User: How does a nanobody grip a surface where greasy side chains lie among charged arginines and exposed backbone? The target is a Streptomyces substrate-binding domain-containing protein.

Target: MVLPGPDDPPPPRDDEGRVVGAAQATHLAWRGHVRIGYVHPADPRLGPMSDRRHAGADETVRRLGLPMVPSRRMPDDGDFTPILRSWLVQAPVTAIAAFNDDVALAILNAAWVLGVEVPSEPAVIGADDIAAARYACPPLTTIRGSNKPFGAMLAGWVLQRLDAGGVAPPSSDEPPVWTPDIVARASA

Starting nanobody: QVQLQESGGGLVQAGGSLRLSCAASGSLSNLIMMGWYRQAPGKQRELVAAISKNGATDYANSVKGRFTISRDNAANTVYLQMNSLKPEDTAVYYCNVVLYVSVIGFNIYWGQGTQVTVSS

Computed backbone of the complex, before any changes:
Amino acid sequence: MVLPGPDDPPPPRDDEGRVVGAAQATHLAWRGHVRIGYVHPADPRLGPMSDRRHAGADETVRRLGLPMVPSRRMPDDGDFTPILRSWLVQAPVTAIAAFNDDVALAILNAAWVLGVEVPSEPAVIGADDIAAARYACPPLTTIRGSNKPFGAMLAGWVLQRLDAGGVAPPSSDEPPVWTPDIVARASA
Amino acid sequence: QVQLQESGGGLVQAGGSLRLSCAASGSLSNLIMMGWYRQAPGKQRELVAAISKNGATDYANSVKGRFTISRDNAANTVYLQMNSLKPEDTAVYYCNVVLYVSVIGFNIYWGQGTQVTVSS
């Protein structure tokens, strides 16, 4: 079984949270952002999962040579407006990875209140692809995942990275691997 | 495959200027960013400046205001203008290119490096 080269970390099959954050940061870097921020949910019970997503984003930008990913926390009342204003003025990021779509929607509302344009000032990416994401203003770029057979995921990576020298298919008896996909809309 | 060729290094007195160039051959259609790193003897390689495919830039604090990264998209070349050079800027300077591969993956390509020596 061959994974992509050493610049692509093999995802641990059980670290979904880091994988989500990595996908968010990789997409934002692919869109040209060099200063990426992260927003945690208000609910402290989600803190451990949010920390893993933040770590995944931070590890990704570190591998890219980009600045560490600063973070802010959604306030309990869901009003991100003062935090977004302060952040954009004092230590500007150009893109924000949100813990999930609910957090992303609150950021979009704050941007609308402030009169700043998404994705240009800043871009916003969520996670989960909840039904409301397609109707956000602008429609929300997000992460959707599925459990794919490990062999299908690996075969796609191998075909992209190798010359024409074929690789034996991976074992079909391995468990499915949760894999992220980008649902690209207008917010990032 | 992307191949990188740096040029423009050399010996310069403190306070002087140098301009580094890095030409990339091969396809950059999946470019995320290009950058300049440096490594002094006995130290880790560190970021100096980065430029995204869209022209967004980032700089190490130690070089802000003195160094400028820029890119010529038509020539697939990235530049580092280094002004007000100090002896602590002495290092081998490497360019790199980062190309998108997958939703969580990318490849990094490095040049061979060019020596910059700043005499006191």

Expert: It has to cover nonpolar patches while giving buried polar groups partners. All structures and outcomes here are computed, not measured. Numbering runs sequentially along each chain, without an antibody scheme, and the best design so far is the parent.

User: Take the binder mutations S29→Q and F106→L. S29 grazes target W30, while F106 rests against target R63 and L64.

Expert: This candidate ranks far worse. Q29 finds no lasting partner, and L106 keeps only L64. The smaller side chain may cover the helix poorly, though either mutation could be responsible.

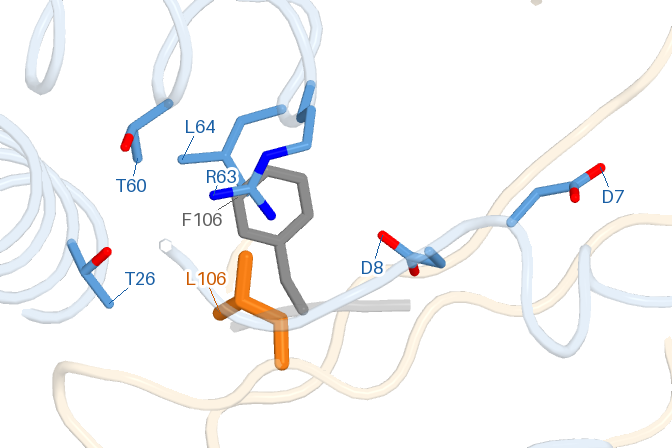
F106→L near target R63 and L64, with the old side chain gray, the new one orange and target residues blue. Here and below, any dashes link polar atoms that lie close in one sampled model; the text follows the consensus of the predictions, so the two can differ.

User: What about N54→P in CDR2? N54 hydrogen-bonds to the target's R31 backbone and touches its G32.

Expert: It is predicted to be harmful. Proline still meets G32 but cannot donate a hydrogen bond. Binder K53 also loses its bond to the target's W30 backbone, so proline may distort the loop.

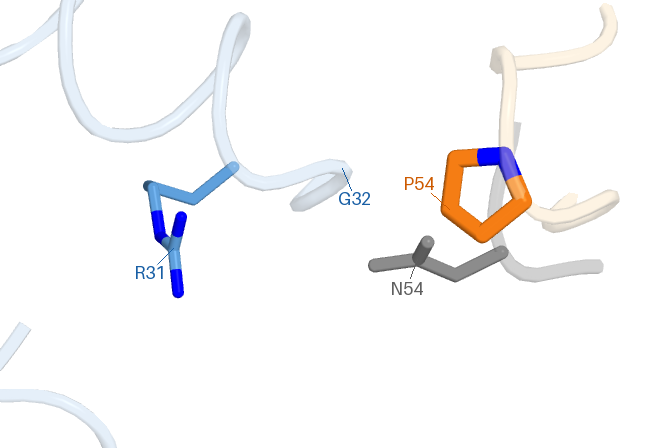
N54→P beside target R31 and G32.

User: Y100 in CDR3 lies against target T26 and W30. How does Y100→F fare?

Expert: It is far inferior by the score. Phenylalanine lacks only the hydroxyl and touches both residues. Binder N54 slips off target G32, but the contacts do not explain so large a drop.

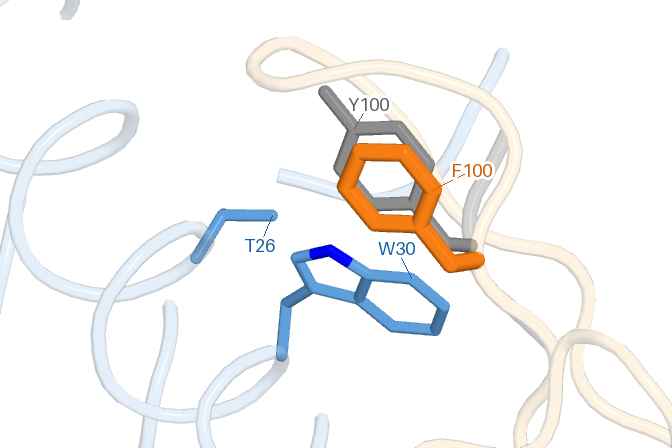
Y100→F with target T26 and W30.

User: And Y100→L at that same site, with L31→G, where L31 only brushes target W30?

Expert: The pair is predicted to be harmless, without improving on the parent. L100 keeps W30 but not T26, and G31 still skims W30. An aromatic ring at 100 seems dispensable in this combination.

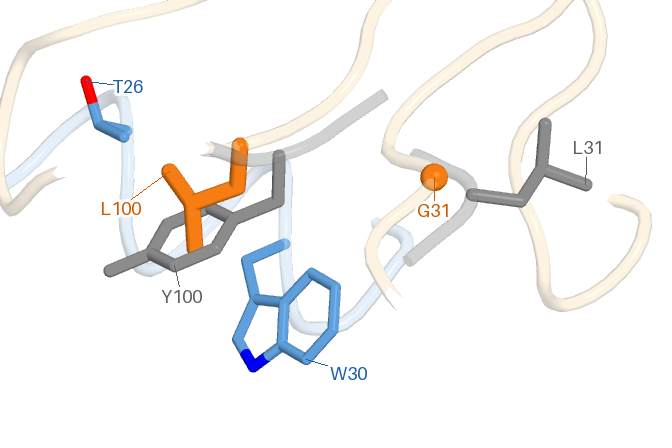
Y100→L and L31→G near target T26 and W30.

User: D58 touches target P67. What does D58→N do?

Expert: The ranking hardly moves, so the parent stays. N58 keeps P67 and hydrogen-bonds to the target's G65 backbone, as an amide donor can, yet this brings no net gain here.

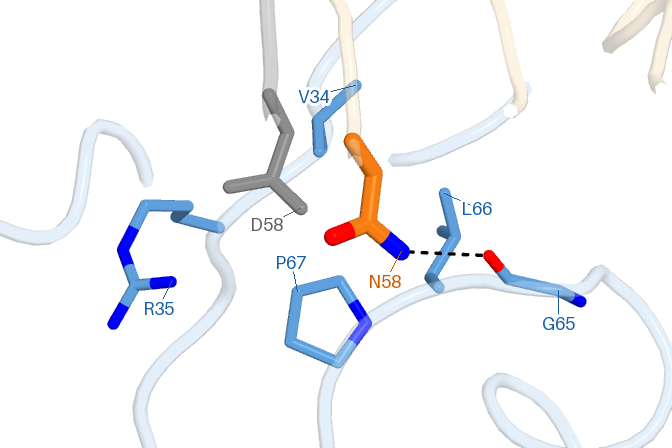
D58→N near target G65 and P67.

User: Suppose F106→K replaces the ring lying on target R63 and L64.

Expert: That is predicted to be very harmful. No reliable binding arrangement emerges, so new contacts cannot be read. A positive charge plausibly suits neither the leucine nor the arginine.

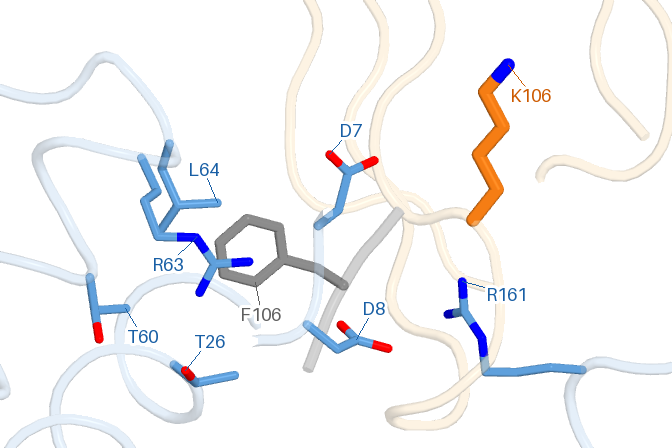
F106→K overlaid on the parent's pose, near target R63 and L64.

User: Consider N30→R with M33→T in CDR1. N30 scarcely reaches target W30, and M33 contacts target L64 and L66.

Expert: This candidate ranks better and becomes the parent. R30 lies against W30, while T33 keeps L66 and hydrogen-bonds to the L64 backbone. Binder R45 gains a salt bridge to target D7, although binder S52 and N54 loosen from target G32. Arginine suits an aromatic face and threonine suits exposed backbone, but their effects cannot be separated.

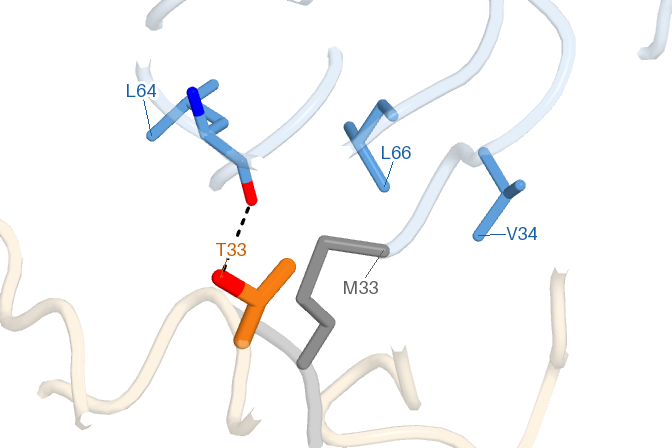
M33→T among target V34, L64 and L66.

User: Next come A56→Y and N107→A. A56 touches target V34, and N107 has no regular partner.

Expert: Together they rank much worse. Y56 reaches V34 and target P67, and A107 grazes target R161. However, the binder framework loses its contacts with target P6 and D7, which may outweigh the added coverage.

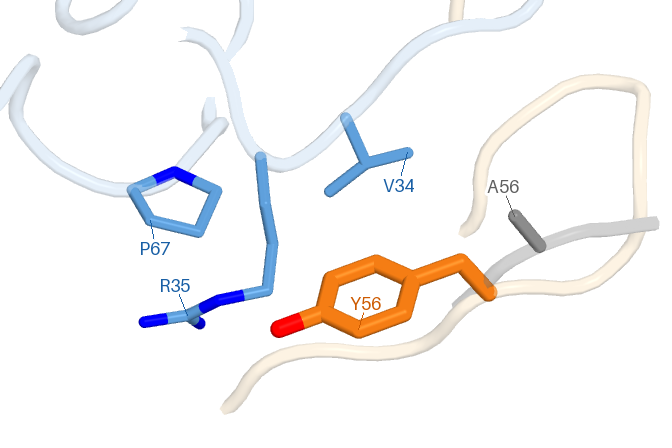
A56→Y near target V34, R35 and P67.

User: K53 bonds to the target's W30 backbone and leans on its W30 and R31. What of K53→R?

Expert: It is level by the score and is not kept. R53 retains only side-on contact with W30, without the hydrogen bond, while binder S52 and N54 regain target G32. These changes may cancel.

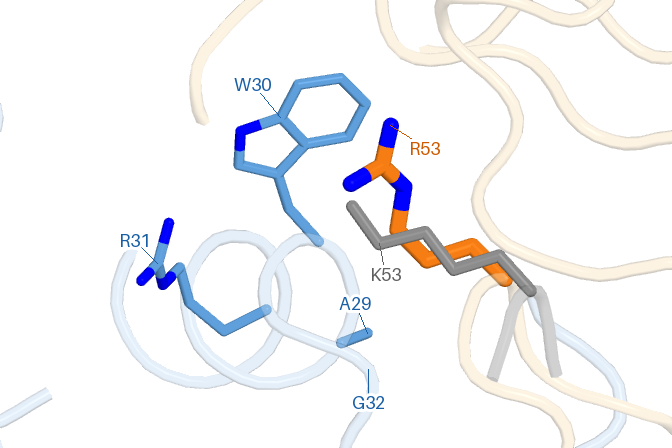
K53→R beside target W30, R31 and G32.

User: How about Y100→I with V101→T? Y100 covers target T26 and W30, while V101 makes no persistent contact.

Expert: The predicted harm is large. I100 touches both residues and T101 stays unengaged, but binder R30 leaves target W30 and binder I104 leaves target P180. Isoleucine's branching might unsettle the neighbouring loops, though neither mutation is isolated.

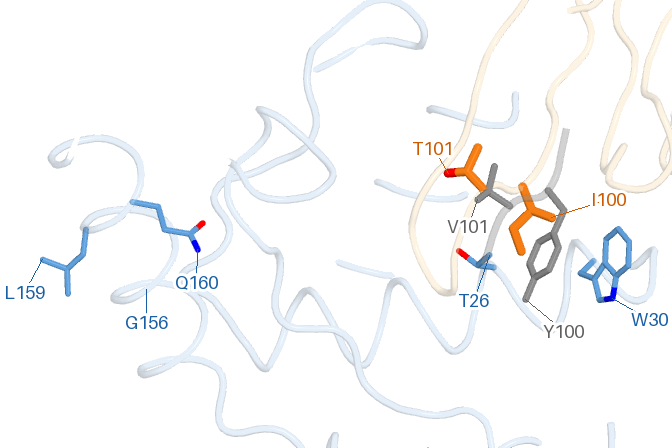
Y100→I and V101→T, with target T26, W30 and L159.

User: I104 sits against target P180. Does I104→Y change anything?

Expert: It is inferior by the score. Y104 touches P180 and target T179, and binder N107 gains a hydrogen bond to target R161. The extra contacts leave the decline unexplained.

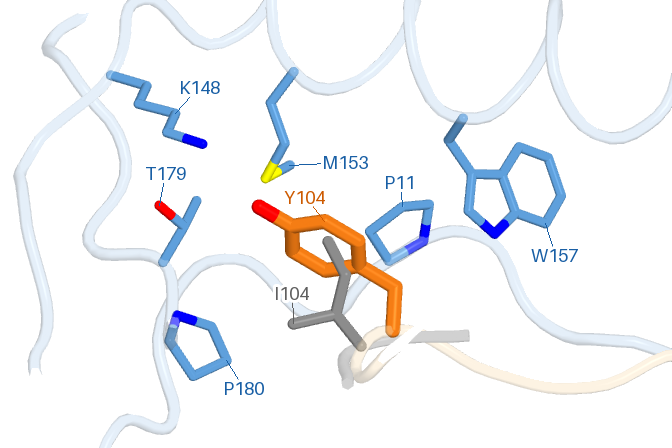
I104→Y near target T179 and P180.

User: What about D58→N on the current parent? Here D58 touches target P67 and forms a salt bridge with target R35.

Expert: This time it is predicted to be helpful, and it is carried forward. N58 gives up the salt bridge, bonds to the target's G65 backbone and contacts its L66 and P67. Binder A50 also meets G65. Perhaps T33, which contacts the same stretch, lets the amide sit better, so a mutation's value can depend on its background.

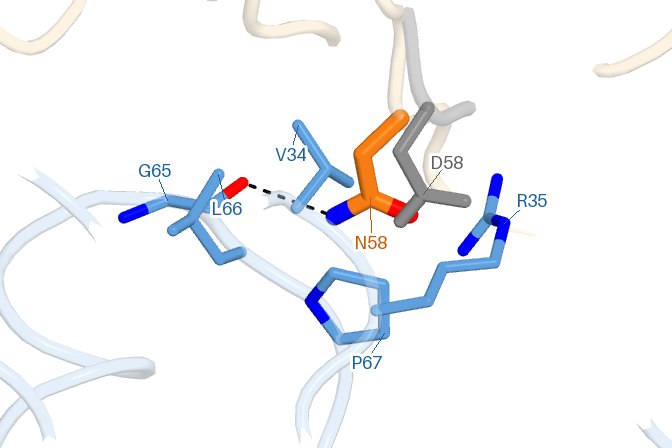
D58→N with target R35, G65, L66 and P67.

User: And N58→Y, replacing that amide against target G65, L66 and P67?

Expert: It ranks far worse. Y58 keeps only P67, the nanobody repositions, and binder Y37 and A50 lose G65 too. The ring is probably too bulky for this close approach to backbone.

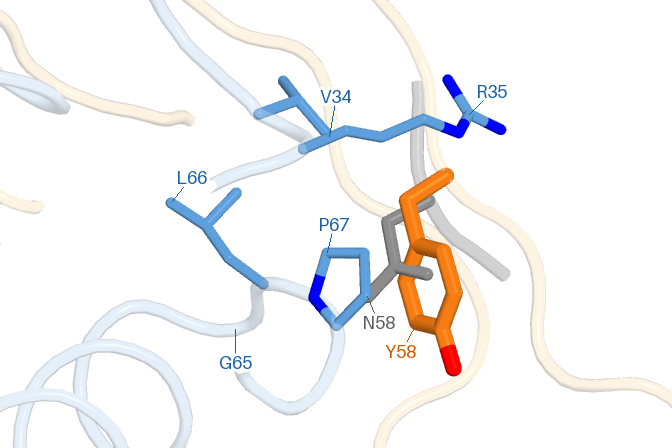
N58→Y near target G65, L66 and P67.

User: Take I104→S with G105→P. I104 contacts target P180, and G105 has no settled partner.

Expert: The candidate is greatly inferior by the score. S104 disengages, P105 just brushes target T26, and the binder moves, with its V103 leaving target A23. Lost nonpolar bulk, a stiffened CDR3 or both could be the cause.

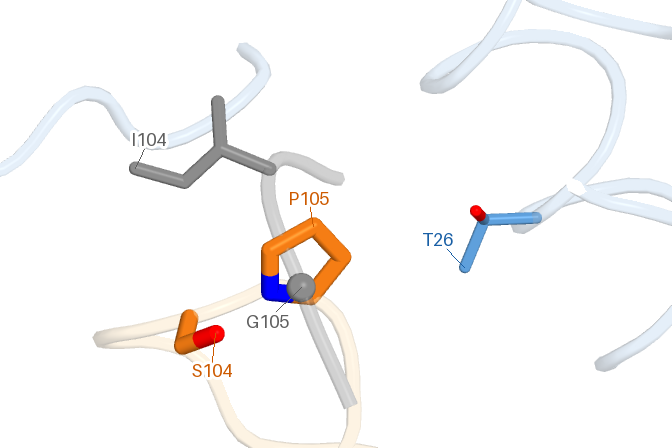
I104→S and G105→P near target T26, with the parent overlaid on the new pose.

User: What follows from N54→I and Y109→R? N54 now only skims target R31 and G32, and Y109 holds nothing consistently.

Expert: They are predicted to be harmless but bring no gain, so the parent stands. I54 rests on G32 and R109 remains free. Both positions seem peripheral in this background.

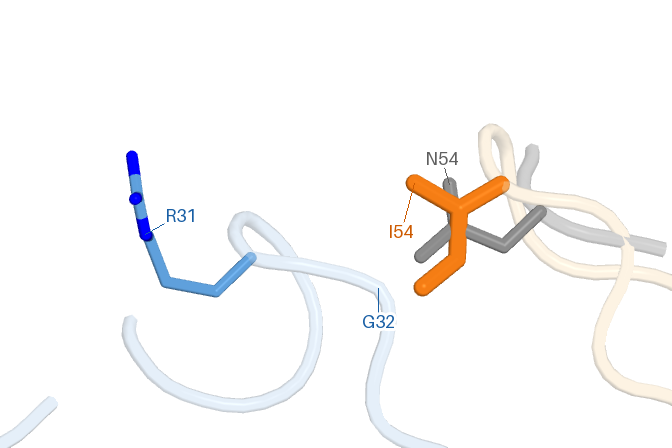
N54→I beside target R31 and G32.

User: And N54→F at that lightly touching position, with Y100→F against target T26 and W30?

Expert: This ranks alongside the parent, which stays. F54 meets target G32, and F100 keeps both contacts. Since Y100→F alone was very harmful earlier, either the background or F54 may compensate. The hydroxyl is not always required.

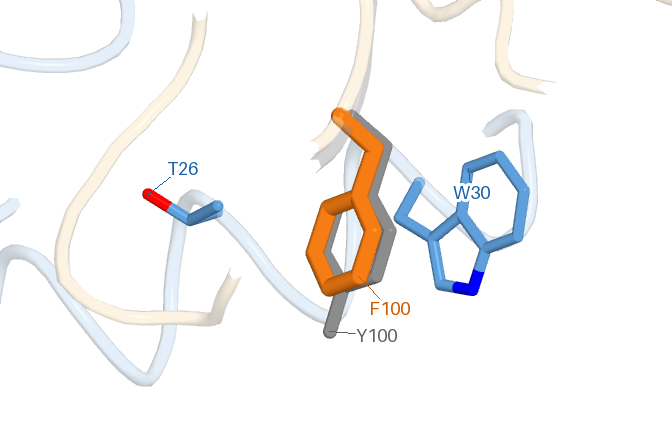
Y100→F against target T26 and W30.

User: Consider T57→G with Y100→W. T57 makes a backbone hydrogen bond to target R35, and Y100 contacts target T26 and W30.

Expert: The combination ranks much worse. G57 loses that bond, and W100 adds target A29. The binder sits differently, with its I32 off target A29 and W30. Tryptophan may crowd I32, or glycine may loosen CDR2.

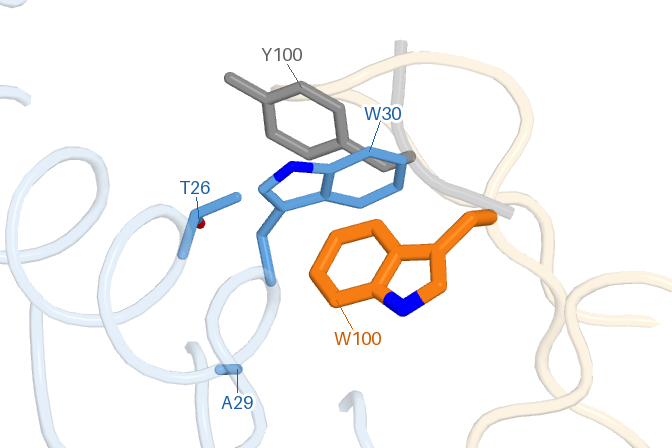
Y100→W with target T26, A29 and W30.

User: N107 has no stable contact with the target. What does N107→Q do?

Expert: It is predicted to be severely harmful, and no dependable bound arrangement is found. Contacts cannot explain this. Asparagine may help shape CDR3, which would also fit the poor candidate containing N107→A.

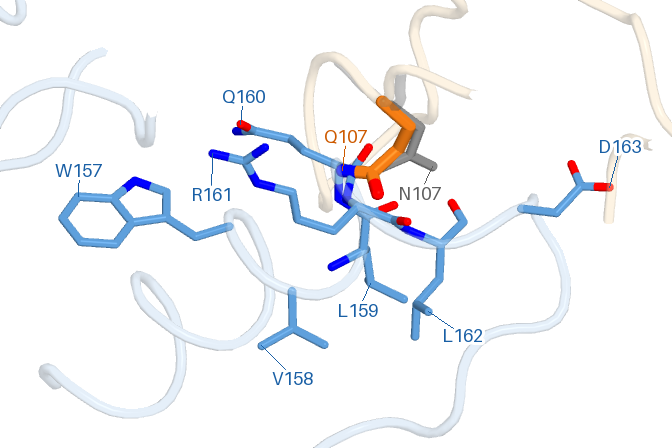
N107→Q overlaid on the parent's pose, near target Q160 and R161.

User: Which design is best overall?

Expert: The one carrying N30→R, M33→T and D58→N. It ranks far better than the start, and its interface is predicted with confidence.

Final nanobody: QVQLQESGGGLVQAGGSLRLSCAASGSLSRLITMGWYRQAPGKQRELVAAISKNGATNYANSVKGRFTISRDNAANTVYLQMNSLKPEDTAVYYCNVVLYVSVIGFNIYWGQGTQVTVSS

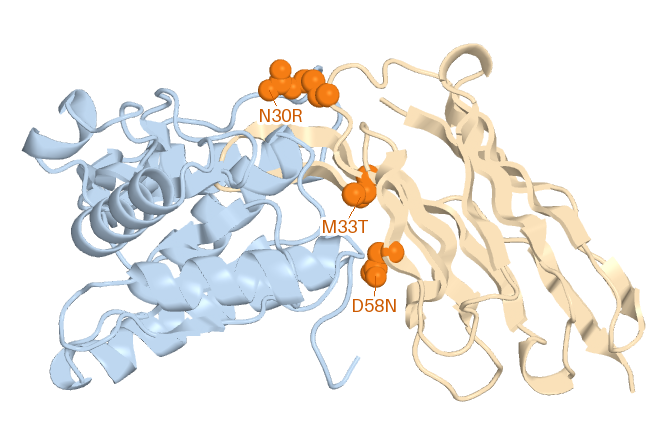
The final complex, with the target pale blue, the binder pale orange and the changed side chains as orange spheres.

User: What does this target want from a binder?

Expert: The predictions favor nonpolar cover on its helices and compact hydrogen-bond donors along its exposed backbone. Binder R30, I32 and Y100 surround target W30, with tyrosine the most dependable choice at 100. Aromatic F106 covers target R63 and L64, while aliphatic V103 and I104 meet target A23 and P180, respectively. Small polar T33 and N58, joined by framework Y37, bond to the target's L64–G65 backbone, and binder T57 pairs with target R35.

Binder positions 53, 54 and 109 tolerate some change. The predictions argue against proline at 54, tyrosine at 58 or 104, lysine at 106 and replacing N107. Extra contacts alone do not reliably improve predicted binding.